The site on this target, a four-helix bundle protein from the Microgenomates group, mixes greasy isoleucine and leucine side chains with a dense scatter of lysines and acids. A binder has to cover the greasy patches while giving the charged groups partners of opposite sign. An antibody Fv can share that work between its heavy and light chains. Everything here, structures and binding outcomes alike, is computed from a model's view of the interface; nothing has been measured.

Target sequence: MDSEIKSYKDLKIWQLATELIIKSYRLLNTFPREEKFGIVSQAKDSVVSVAANIAESFGRYHFKDRLKFIYNSRGSLLETESHLIISEKLGFIKANNKSLYLEILLDIKILGIKINNYISSLSKTINHYKS

Starting antibody, heavy-chain then light-chain: VH: QVQLVESGGGVVQPGRSLRLSCAASGFTFSKFDMHWVRQAPGKGLEWVAIIKSGETNTYYADSVKGRFTISRDNSKNTLHLQMNSLRAEDTAIYYCARARILIIRNGVTYALDVWGQGTTVTVSS VL: QSVLTQPPSVSEAPRQRVTISCSGSSSNFENTYVNWYQQFPGKAPKLLIYYNNKRPSGVSDRFSGSKSGTSASLAISGLQSEDEAYYYCAADNLFIFREVFGGGTKLTVL

Modelled complex:
């Protein structure tokens, strides 16, 4: 692990997750008002959970526990993608927001790959310590 | 044609400030992350900073953090580097570079696929 | 430890093959992708190889890249005097936003 990493706030995947949250809120806030407690609430919860699970992993002593929360983050990322794709199919993504929507989907793909790389690195650390 | 042109280099005394500019043409500037990379005389390449395409997300090398500010104006196709509290070790050729994001089935990376010719900054008393 | 180690120099005769190594430390390097840059004296760097082994349009197939474990290599076959340059490997840090360059390798064609 890089000696410059003193907090979850230093992690690339956490920083990318916060960028995704900001963009997702910007998009979701343009949805119909009747969705405030429907898909908007669900998507906001799942995208925030991406970052929250990464931060939670830093509160764990054992690498196996840390890895579990990183997997949970990946799950929340896929849930976010699903909500946004469904929102587009329901007609909630208007023409002037299509570029933002596509940008968010690309960011989700990039973050997913980065989370997988982080999982791979943590898995190797677990094997070295054998506990 | 795709081009990056740096300007604003010069000779300055330690502790002073200098502002570099990079003019971009031939591509949709607002879609690309942009970097500054420097090269001290006779030395290798050293990454300095990145600004993401959205204008607000910036990250810096430890050697310049708190002293340098990367910025961009997507409406003018320009990238900037504000360099404050300059030190002798900041003496280098400064390149701006465009990052192309490469997503291939099992991975994502980026490569600096377009570079400017560089502008020289000399910090001496 | 986010350091990319390259030999300071390599040399070889014309028409031969030369390799330039790039070594990273630990599991960080195993999960990253390596790019290679060519720089002639007094000129800006140019992207030569990306994603470990891919060539941009316009780069000769005499240049090839590979990566295995903690090591990456740039190979140049059919060596020509025009290949004399500095060659830099580069990779992202896996954990933080940081681009890392190797120290560079000067290629001399004998």
């Amino acid at each position: 692990m890089d000696s410059e990493i003193k907090s979850y706030k230093d992690l690339k995947i956490w920083q990318l997750a916060t960028e995704l949250i900001i963009k997702s809120y910007r998009l979701l806030n343009t949805f119909p008002r009747e969705e405030k407690f429907g898909i908007v609430s669900q998507a906001k919860d799942s995208v925030v959970s991406v970052a929250a699970n990464i931060a939670e992993s830093f509160g764990r002593y054992h690498f196996k526990d840390r890895l579990k929360f990183i997997y949970n983050s990946r799950g929340s990322l896929l849930e976010t993608e699903s909500h946004l794709i469904i929102s587009e199919k329901l007609g909630f993504i208007k023409a002037n927001n299509k570029s933002l929507y596509l940008e968010i989907l690309l960011d989700i793909k990039i973050l997913g790959i980065k989370i997988n790389n982080y999982i791979s690195s943590l898995s190797k650390t677990i094997n070295h310590y054998k506990s | 044609q795709v081009q990056l042109v740096e300007s604003g280099g010069g000779v300055v005394q330690p502790g002073r400030s200098l502002r570099l500019s990079c003019a971009a043409s031939g591509f949709t500037f607002s879609k690309f992350d942009m970097h500054w990379v420097r090269q001290a005389p006779g030395k290798g390449l050293e990454w300095v900073a990145i600004i993401k395409s959205g204008e607000t997300n910036t990250y810096y090398a430890d050697s310049v953090k708190g002293r340098f500010t990367i910025s961009r104006d997507n409406s003018k196709n320009t990238l900037h580097l504000q360099m404050n509290s300059l030190r002798a070790e900041d003496t280098a050729i400064y390149y701006c570079a465009r990052a192309r994001i490469l997503i291939i089935r099992n991975g994502v990376t980026y490569a600096l696929d377009v570079w400017g010719q560089g502008t020289t900054v000399t910090v001496s008393s | 430890q986010s350091v990319l180690t390259q030999p300071p120099s390599v040399s070889e005769a014309p028409r031969q093959r030369v390799t330039i190594s790039c070594s990273g430390s630990s599991s960080n390097f195993e999960n990253t992708y390596v790019n290679w840059y060519q720089q002639f004296p007094g000129k800006a760097p140019k992207l030569l190889i990306y994603y470990n082994n891919k060539r941009p349009s316009g780069v000769s197939d005499r240049f090839s890249g590979s990566k295995s474990g903690t090591s990456a290599s740039l190979a140049i076959s059919g060596l020509q005097s025009e290949d004399e340059a500095y060659y830099y490997c580069a990779a992202d840090n896996l954990f933080i936003f940081r681009e890392v360059f190797g120290g560079g390798t000067k290629l001399t064609v004998l």

Residues are numbered sequentially along each chain as shown, not by an antibody scheme. In the starting pose, heavy-chain CDR-H3 residues I101, I103 and V108 lie over target residues I110 and I113 and their neighbours, while heavy-chain K52 in CDR-H2 pairs with target E19. Light-chain CDR-L3 covers the stretch around target I5, K12 and L16. "The reference" means the best design so far, beginning with this one.

### Mutant 1

This mutant combines heavy-chain S53Y (CDR-H2) and A99E (CDR-H3) with light-chain N93H (CDR-L3). It is predicted to bind about as well as the reference, which stays unchanged. Heavy-chain Y53 gains contact with target E103, and light-chain H93 adds a hydrogen bond to target D2. Meanwhile heavy-chain K52 loses its salt bridge with target E19, and light-chain N31 its hydrogen bond to S120. The new contacts may simply offset the lost ones. Heavy-chain E99 finds no steady partner.

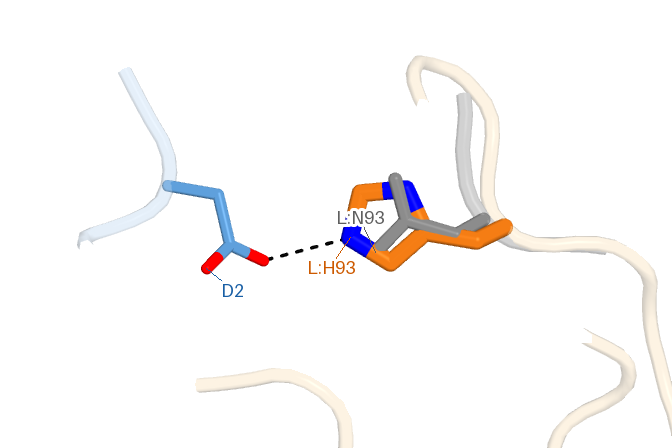
Light-chain N93H near target D2, with the old side chain in gray, the new one in orange and the target residue in blue. Throughout, dashed lines are the polar contacts of just the one model drawn; the text counts only contacts that most of the models share.

### Mutant 2

Two substitutions shorten or reshape greasy side chains: heavy-chain V108L in CDR-H3 and light-chain F95L in CDR-L3. Together they are predicted to bind far worse, so the reference stands. Before the change, V108 covers target I110, I113 and K114, and F95 sits among I5, L11, Y118 and S121. The model does not settle on a trustworthy placement for the mutant, so its contacts cannot explain the drop, nor can the two substitutions be told apart.

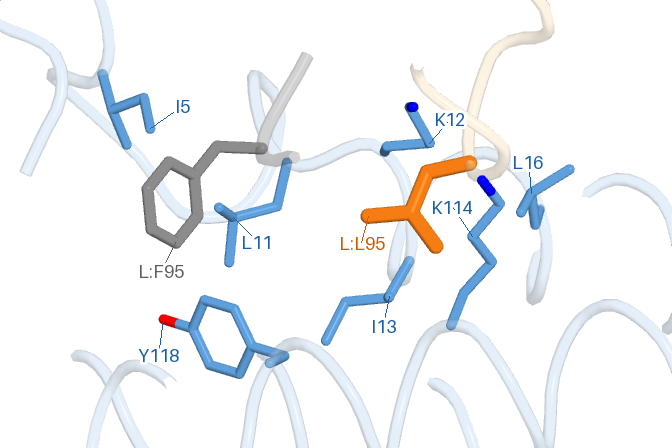
Light-chain F95L laid onto the earlier pose, near target I5, L11 and Y118.

### Mutant 3

Heavy-chain K52R and E55L, both in CDR-H2, are joined by light-chain E30D in CDR-L1. The mutant is predicted to bind better and becomes the reference, carrying all three forward. R52 keeps the salt bridge with target E19, and D30 keeps the one with K124. The clearest new contact is at position 55, where the glutamate touches nothing steadily but the leucine lies against target E19, I22 and K23. Greasy contact with I22 probably helps, though the three substitutions are not separated.

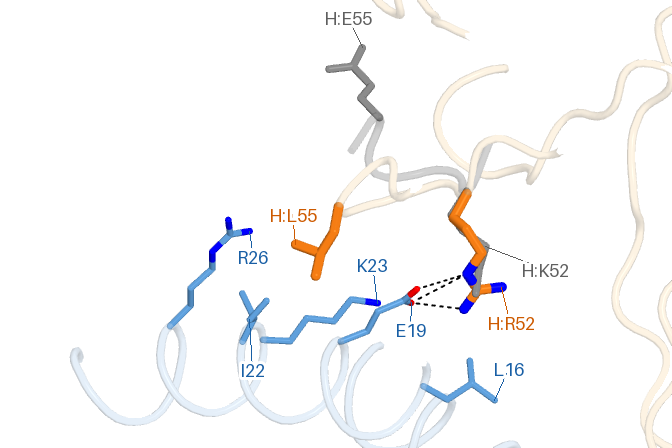
Heavy-chain E55L and K52R beside target E19, I22 and K23, with the old binder laid onto the new pose.

### Mutant 4

Light-chain F97M, in CDR-L3, is tested alone. It is predicted to bind better, and M97 joins the reference. The phenylalanine touches target K12, Q15 and L16; the methionine keeps K12 and L16 but gives up Q15. Elsewhere, the backbone of light-chain S27 gains a hydrogen bond to target S121. Methionine's flexible, greasy chain may suit this spot better than a rigid ring, but the contacts alone do not account for the gain.

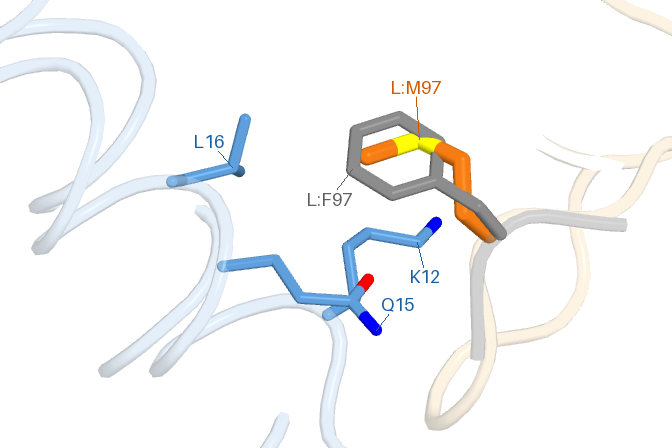
Light-chain F97M over target K12, Q15 and L16.

### Mutant 5

Here heavy-chain N57S (CDR-H2) is paired with light-chain I96N (CDR-L3). The prediction is far worse binding, and neither substitution is kept. S57 holds the hydrogen bond to target E19 but loses the asparagine's closer packing there. I96 rests on target E4 and I5; N96 abandons both, offering only a backbone hydrogen bond to K12. Putting a polar group where a greasy one met I5 is a likely part of the cost.

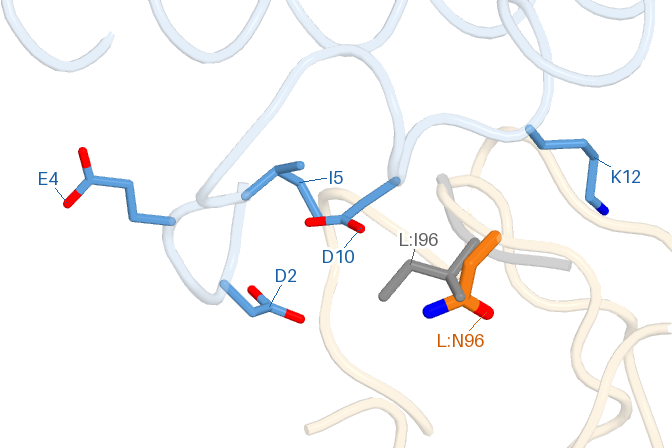
Light-chain I96N in the region of target E4, I5 and K12.

### Mutant 6

Heavy-chain L55E and light-chain D30E restore two starting residues, and heavy-chain G107N is added in CDR-H3. This mutant is predicted to bind far worse than the reference, which is retained. E55 loses all the leucine's contact with target E19, I22 and K23, whereas E30 still pairs with K124 and N107 only grazes I113, as the glycine did. An acid near E19 also risks repulsion, so position 55 is the likeliest source of trouble, though not a proven one.

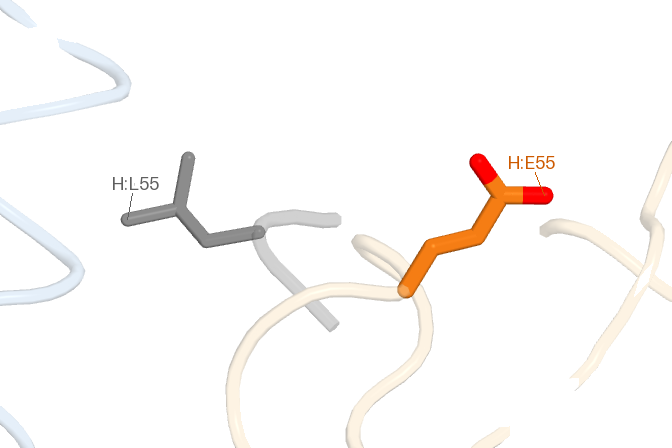
Heavy-chain L55E with the old binder laid onto the new pose, where no target residue is close enough to be drawn.

### Mutant 7

Three heavy-chain substitutions come together: Y59S in CDR-H2, and G107R and V108A in CDR-H3. Binding is predicted to be far worse, leaving the reference as it was. S59 loses the tyrosine's contact with target Q15, and A108 keeps I113 but drops I110 and K114. R107 makes only marginal contact with I113 and N117. The shared theme is lost side-chain bulk, which plausibly leaves the surface less well covered.

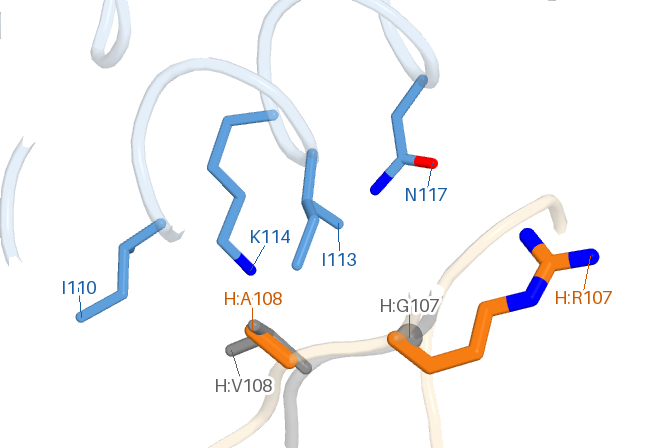
Heavy-chain V108A and G107R near target I110, I113, K114 and N117.

### Mutant 8

Heavy-chain Y110D, in CDR-H3, accompanies light-chain F95Y, in CDR-L3. The pair is predicted to bind better, and both substitutions enter the reference. Position 110 has no steady target contact before or after. Y95 keeps the phenylalanine's place against target I5, Y118 and S121, adds contact with M1, and forms a hydrogen bond to S121. That extra polar contact may contribute, but the share owed to D110 is unknown.

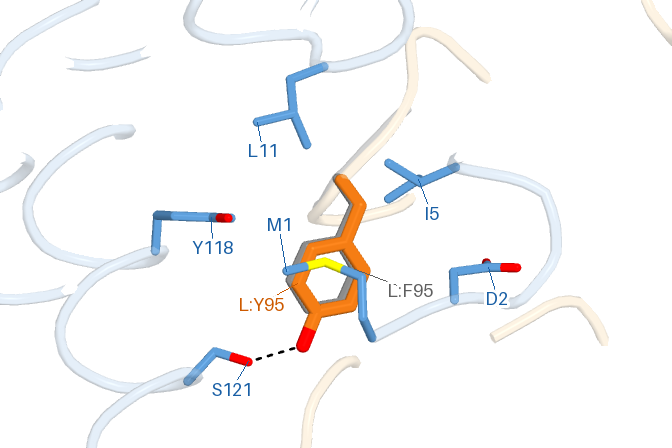
Light-chain F95Y among target M1, I5, Y118 and S121.

### Mutant 9

This mutant carries heavy-chain I101L and N106S, both in CDR-H3, and light-chain L94G in CDR-L3. It is predicted to bind far worse, and the reference holds. L101 still covers target I110, and S106 merely brushes I113, as N106 did. G94, however, has no side chain to rest on N117 and offers only a backbone hydrogen bond to K114. The whole pose also shifts, taking heavy-chain N57 away from E19. Losing the leucine is a plausible trigger, but not an isolated one.

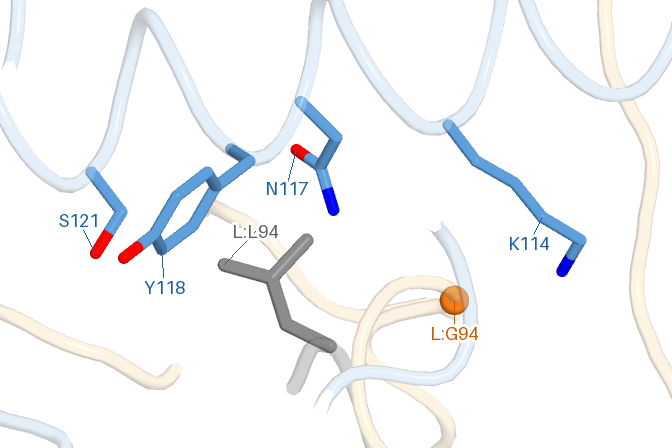
Light-chain L94G near target K114, N117 and Y118.

### Mutant 10

A single substitution, heavy-chain R52L in CDR-H2, is made. It is predicted to bind far worse and is not adopted. R52 forms a salt bridge with target E19, while L52 scarcely touches that residue. Because nothing else is changed, the drop belongs to this position: an acid most likely wants a positive partner, which leucine cannot be.

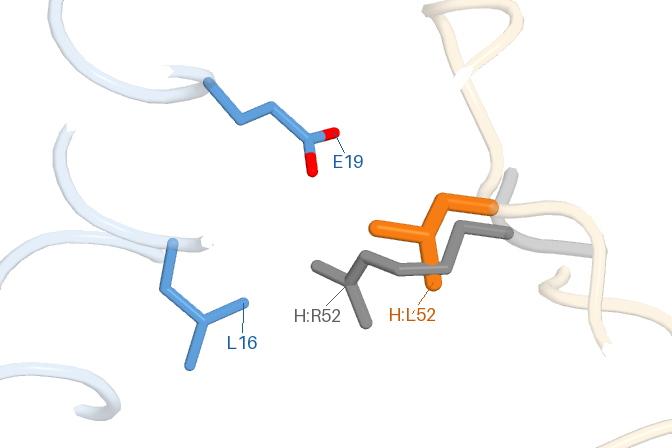
Heavy-chain R52L facing target E19 and L16.

### Mutant 11

Heavy-chain S53F (CDR-H2) is combined with light-chain I96R (CDR-L3). The mutant is predicted to bind worse, so the reference remains. F53 reaches target E103, and R96 gains a salt bridge with E4 while still lying against I5. Heavy-chain Y59 even picks up a hydrogen bond to E19. On contacts alone this looks like an improvement, and they do not explain the result.

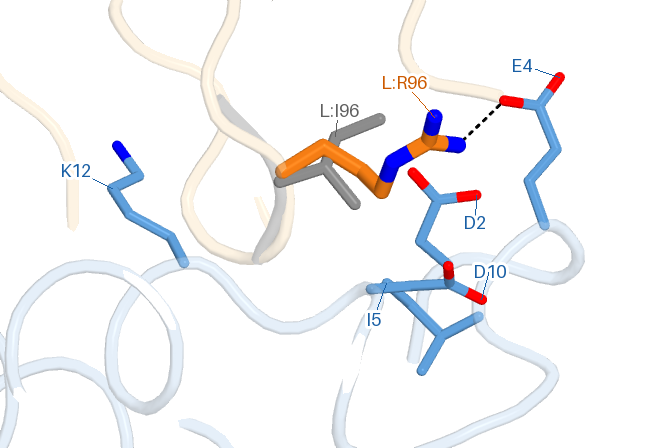
Light-chain I96R near target E4 and I5.

### Mutant 12

Both substitutions are in light-chain CDR-L3: D92E and Y95F. They leave predicted binding about level with the reference, which is kept. The longer E92 forms salt bridges with target K12 and K114, which D92 only grazes. F95 loses the tyrosine's hydrogen bond to S121 and its contact with M1, but stays against I5, Y118 and S121. Gain and loss may cancel out.

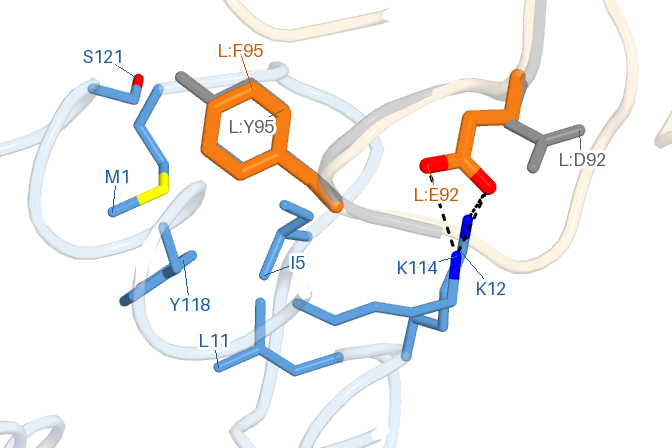
Light-chain Y95F and D92E among target I5, K12, K114 and S121.

### Mutant 13

Heavy-chain N57F (CDR-H2) is tried with light-chain D92N and N93H (CDR-L3). The mutant is predicted to bind far worse, and none of the three is carried forward. F57 spreads over target W14, Q15, T18 and E19 but gives up the hydrogen bond to E19. H93 gains one to D2, while N92 has no steady contact. The pose shifts, and light-chain D30 loses its salt bridge with K124. The bulky ring may be what displaces the antibody.

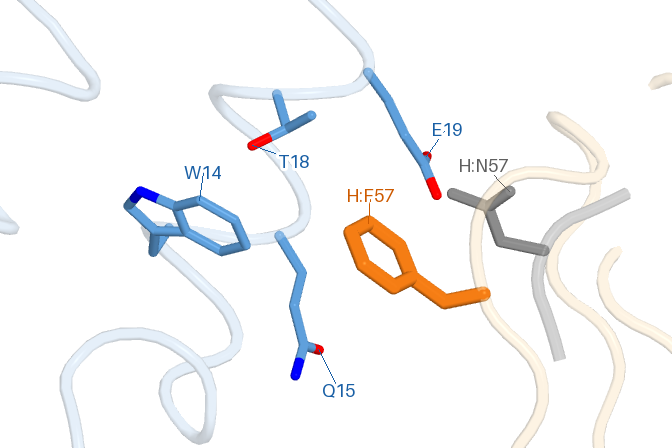
Heavy-chain N57F against target W14, Q15, T18 and E19.

### Mutant 14

Heavy-chain G54A (CDR-H2) and I103V (CDR-H3) are grouped with light-chain L94Y (CDR-L3). Predicted binding is worse, and the reference is unchanged. V103 still covers target K109 and I110, A54 now touches E19, and Y94 keeps N117 while adding S121. Against this, heavy-chain L55 leaves K23 and light-chain N31 loses its hydrogen bond to S120. Small readjustments of the loops may outweigh the local gains.

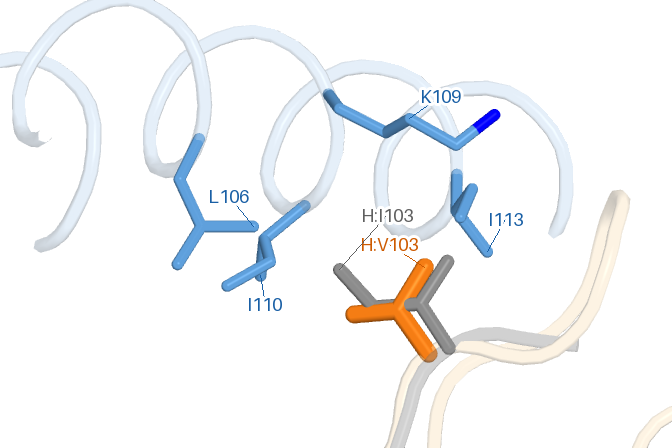
Heavy-chain I103V over target K109 and I110.

### Mutant 15

Heavy-chain R52N (CDR-H2) comes with light-chain N93D and R98D (CDR-L3). The mutant is predicted to bind far worse and is set aside. N52 hardly meets target E19, losing the salt bridge. D98 trades the arginine's pairing with E4 for one with K6, while D93 keeps its backbone hydrogen bond to K12. The pose shifts as well. Loss of positive charge opposite the target's acids is a likely factor.

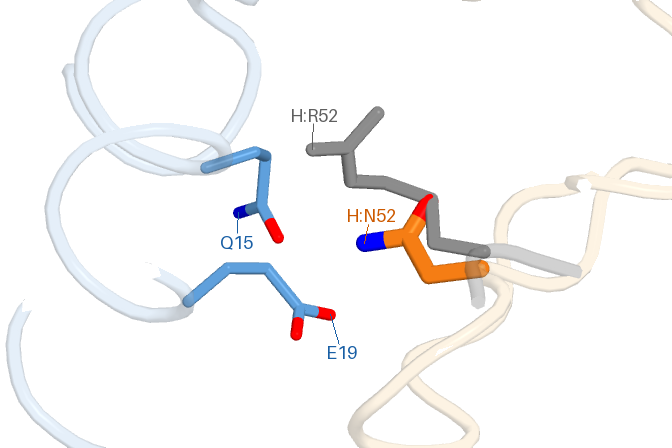
Heavy-chain R52N beside target Q15 and E19, with the old binder laid onto the new pose.

### Best design

The best design is mutant 8, predicted to bind far better than the starting antibody. It carries heavy-chain K52R, E55L and Y110D, and light-chain E30D, F95Y and F97M.

Final antibody, heavy-chain then light-chain: VH: QVQLVESGGGVVQPGRSLRLSCAASGFTFSKFDMHWVRQAPGKGLEWVAIIRSGLTNTYYADSVKGRFTISRDNSKNTLHLQMNSLRAEDTAIYYCARARILIIRNGVTDALDVWGQGTTVTVSS VL: QSVLTQPPSVSEAPRQRVTISCSGSSSNFDNTYVNWYQQFPGKAPKLLIYYNNKRPSGVSDRFSGSKSGTSASLAISGLQSEDEAYYYCAADNLYIMREVFGGGTKLTVL

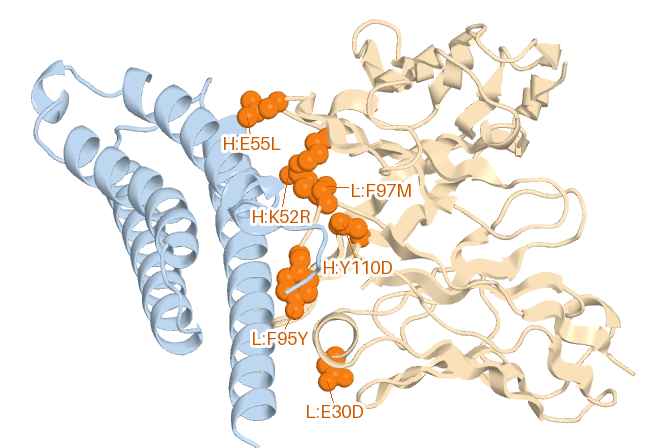
The whole final complex, with the target in pale blue, the binder in pale orange and the changed side chains as orange spheres.

### What this target wants from a binder

The predictions most firmly favor a positive side chain at heavy-chain 52, opposite target E19: leucine there fails on its own, and asparagine fails in company. Beside it, heavy-chain 55 appears to want a greasy residue against I22, and heavy-chain 57 does best as asparagine, since neither serine nor phenylalanine helps in the combinations tried. In CDR-H3, valine at 108 is the safest choice, with both leucine and alanine appearing only in much weaker mutants.

On the light chain, methionine at 97 is favored over phenylalanine by a clean single test. Position 95 suits an aromatic ring, with tyrosine and phenylalanine hard to separate. Isoleucine at 96 and leucine at 94 look worth keeping, although every replacement was tested alongside other changes. An acid at 30, aspartate or glutamate, can pair with K124, and arginine at 98 answers E4.

What to avoid is removing charge that faces E19, placing polar groups over I5, or trimming side chains that cover the helices. Extra contacts are no guarantee either: an aromatic residue at heavy-chain 53 reaches E103 without any predicted gain.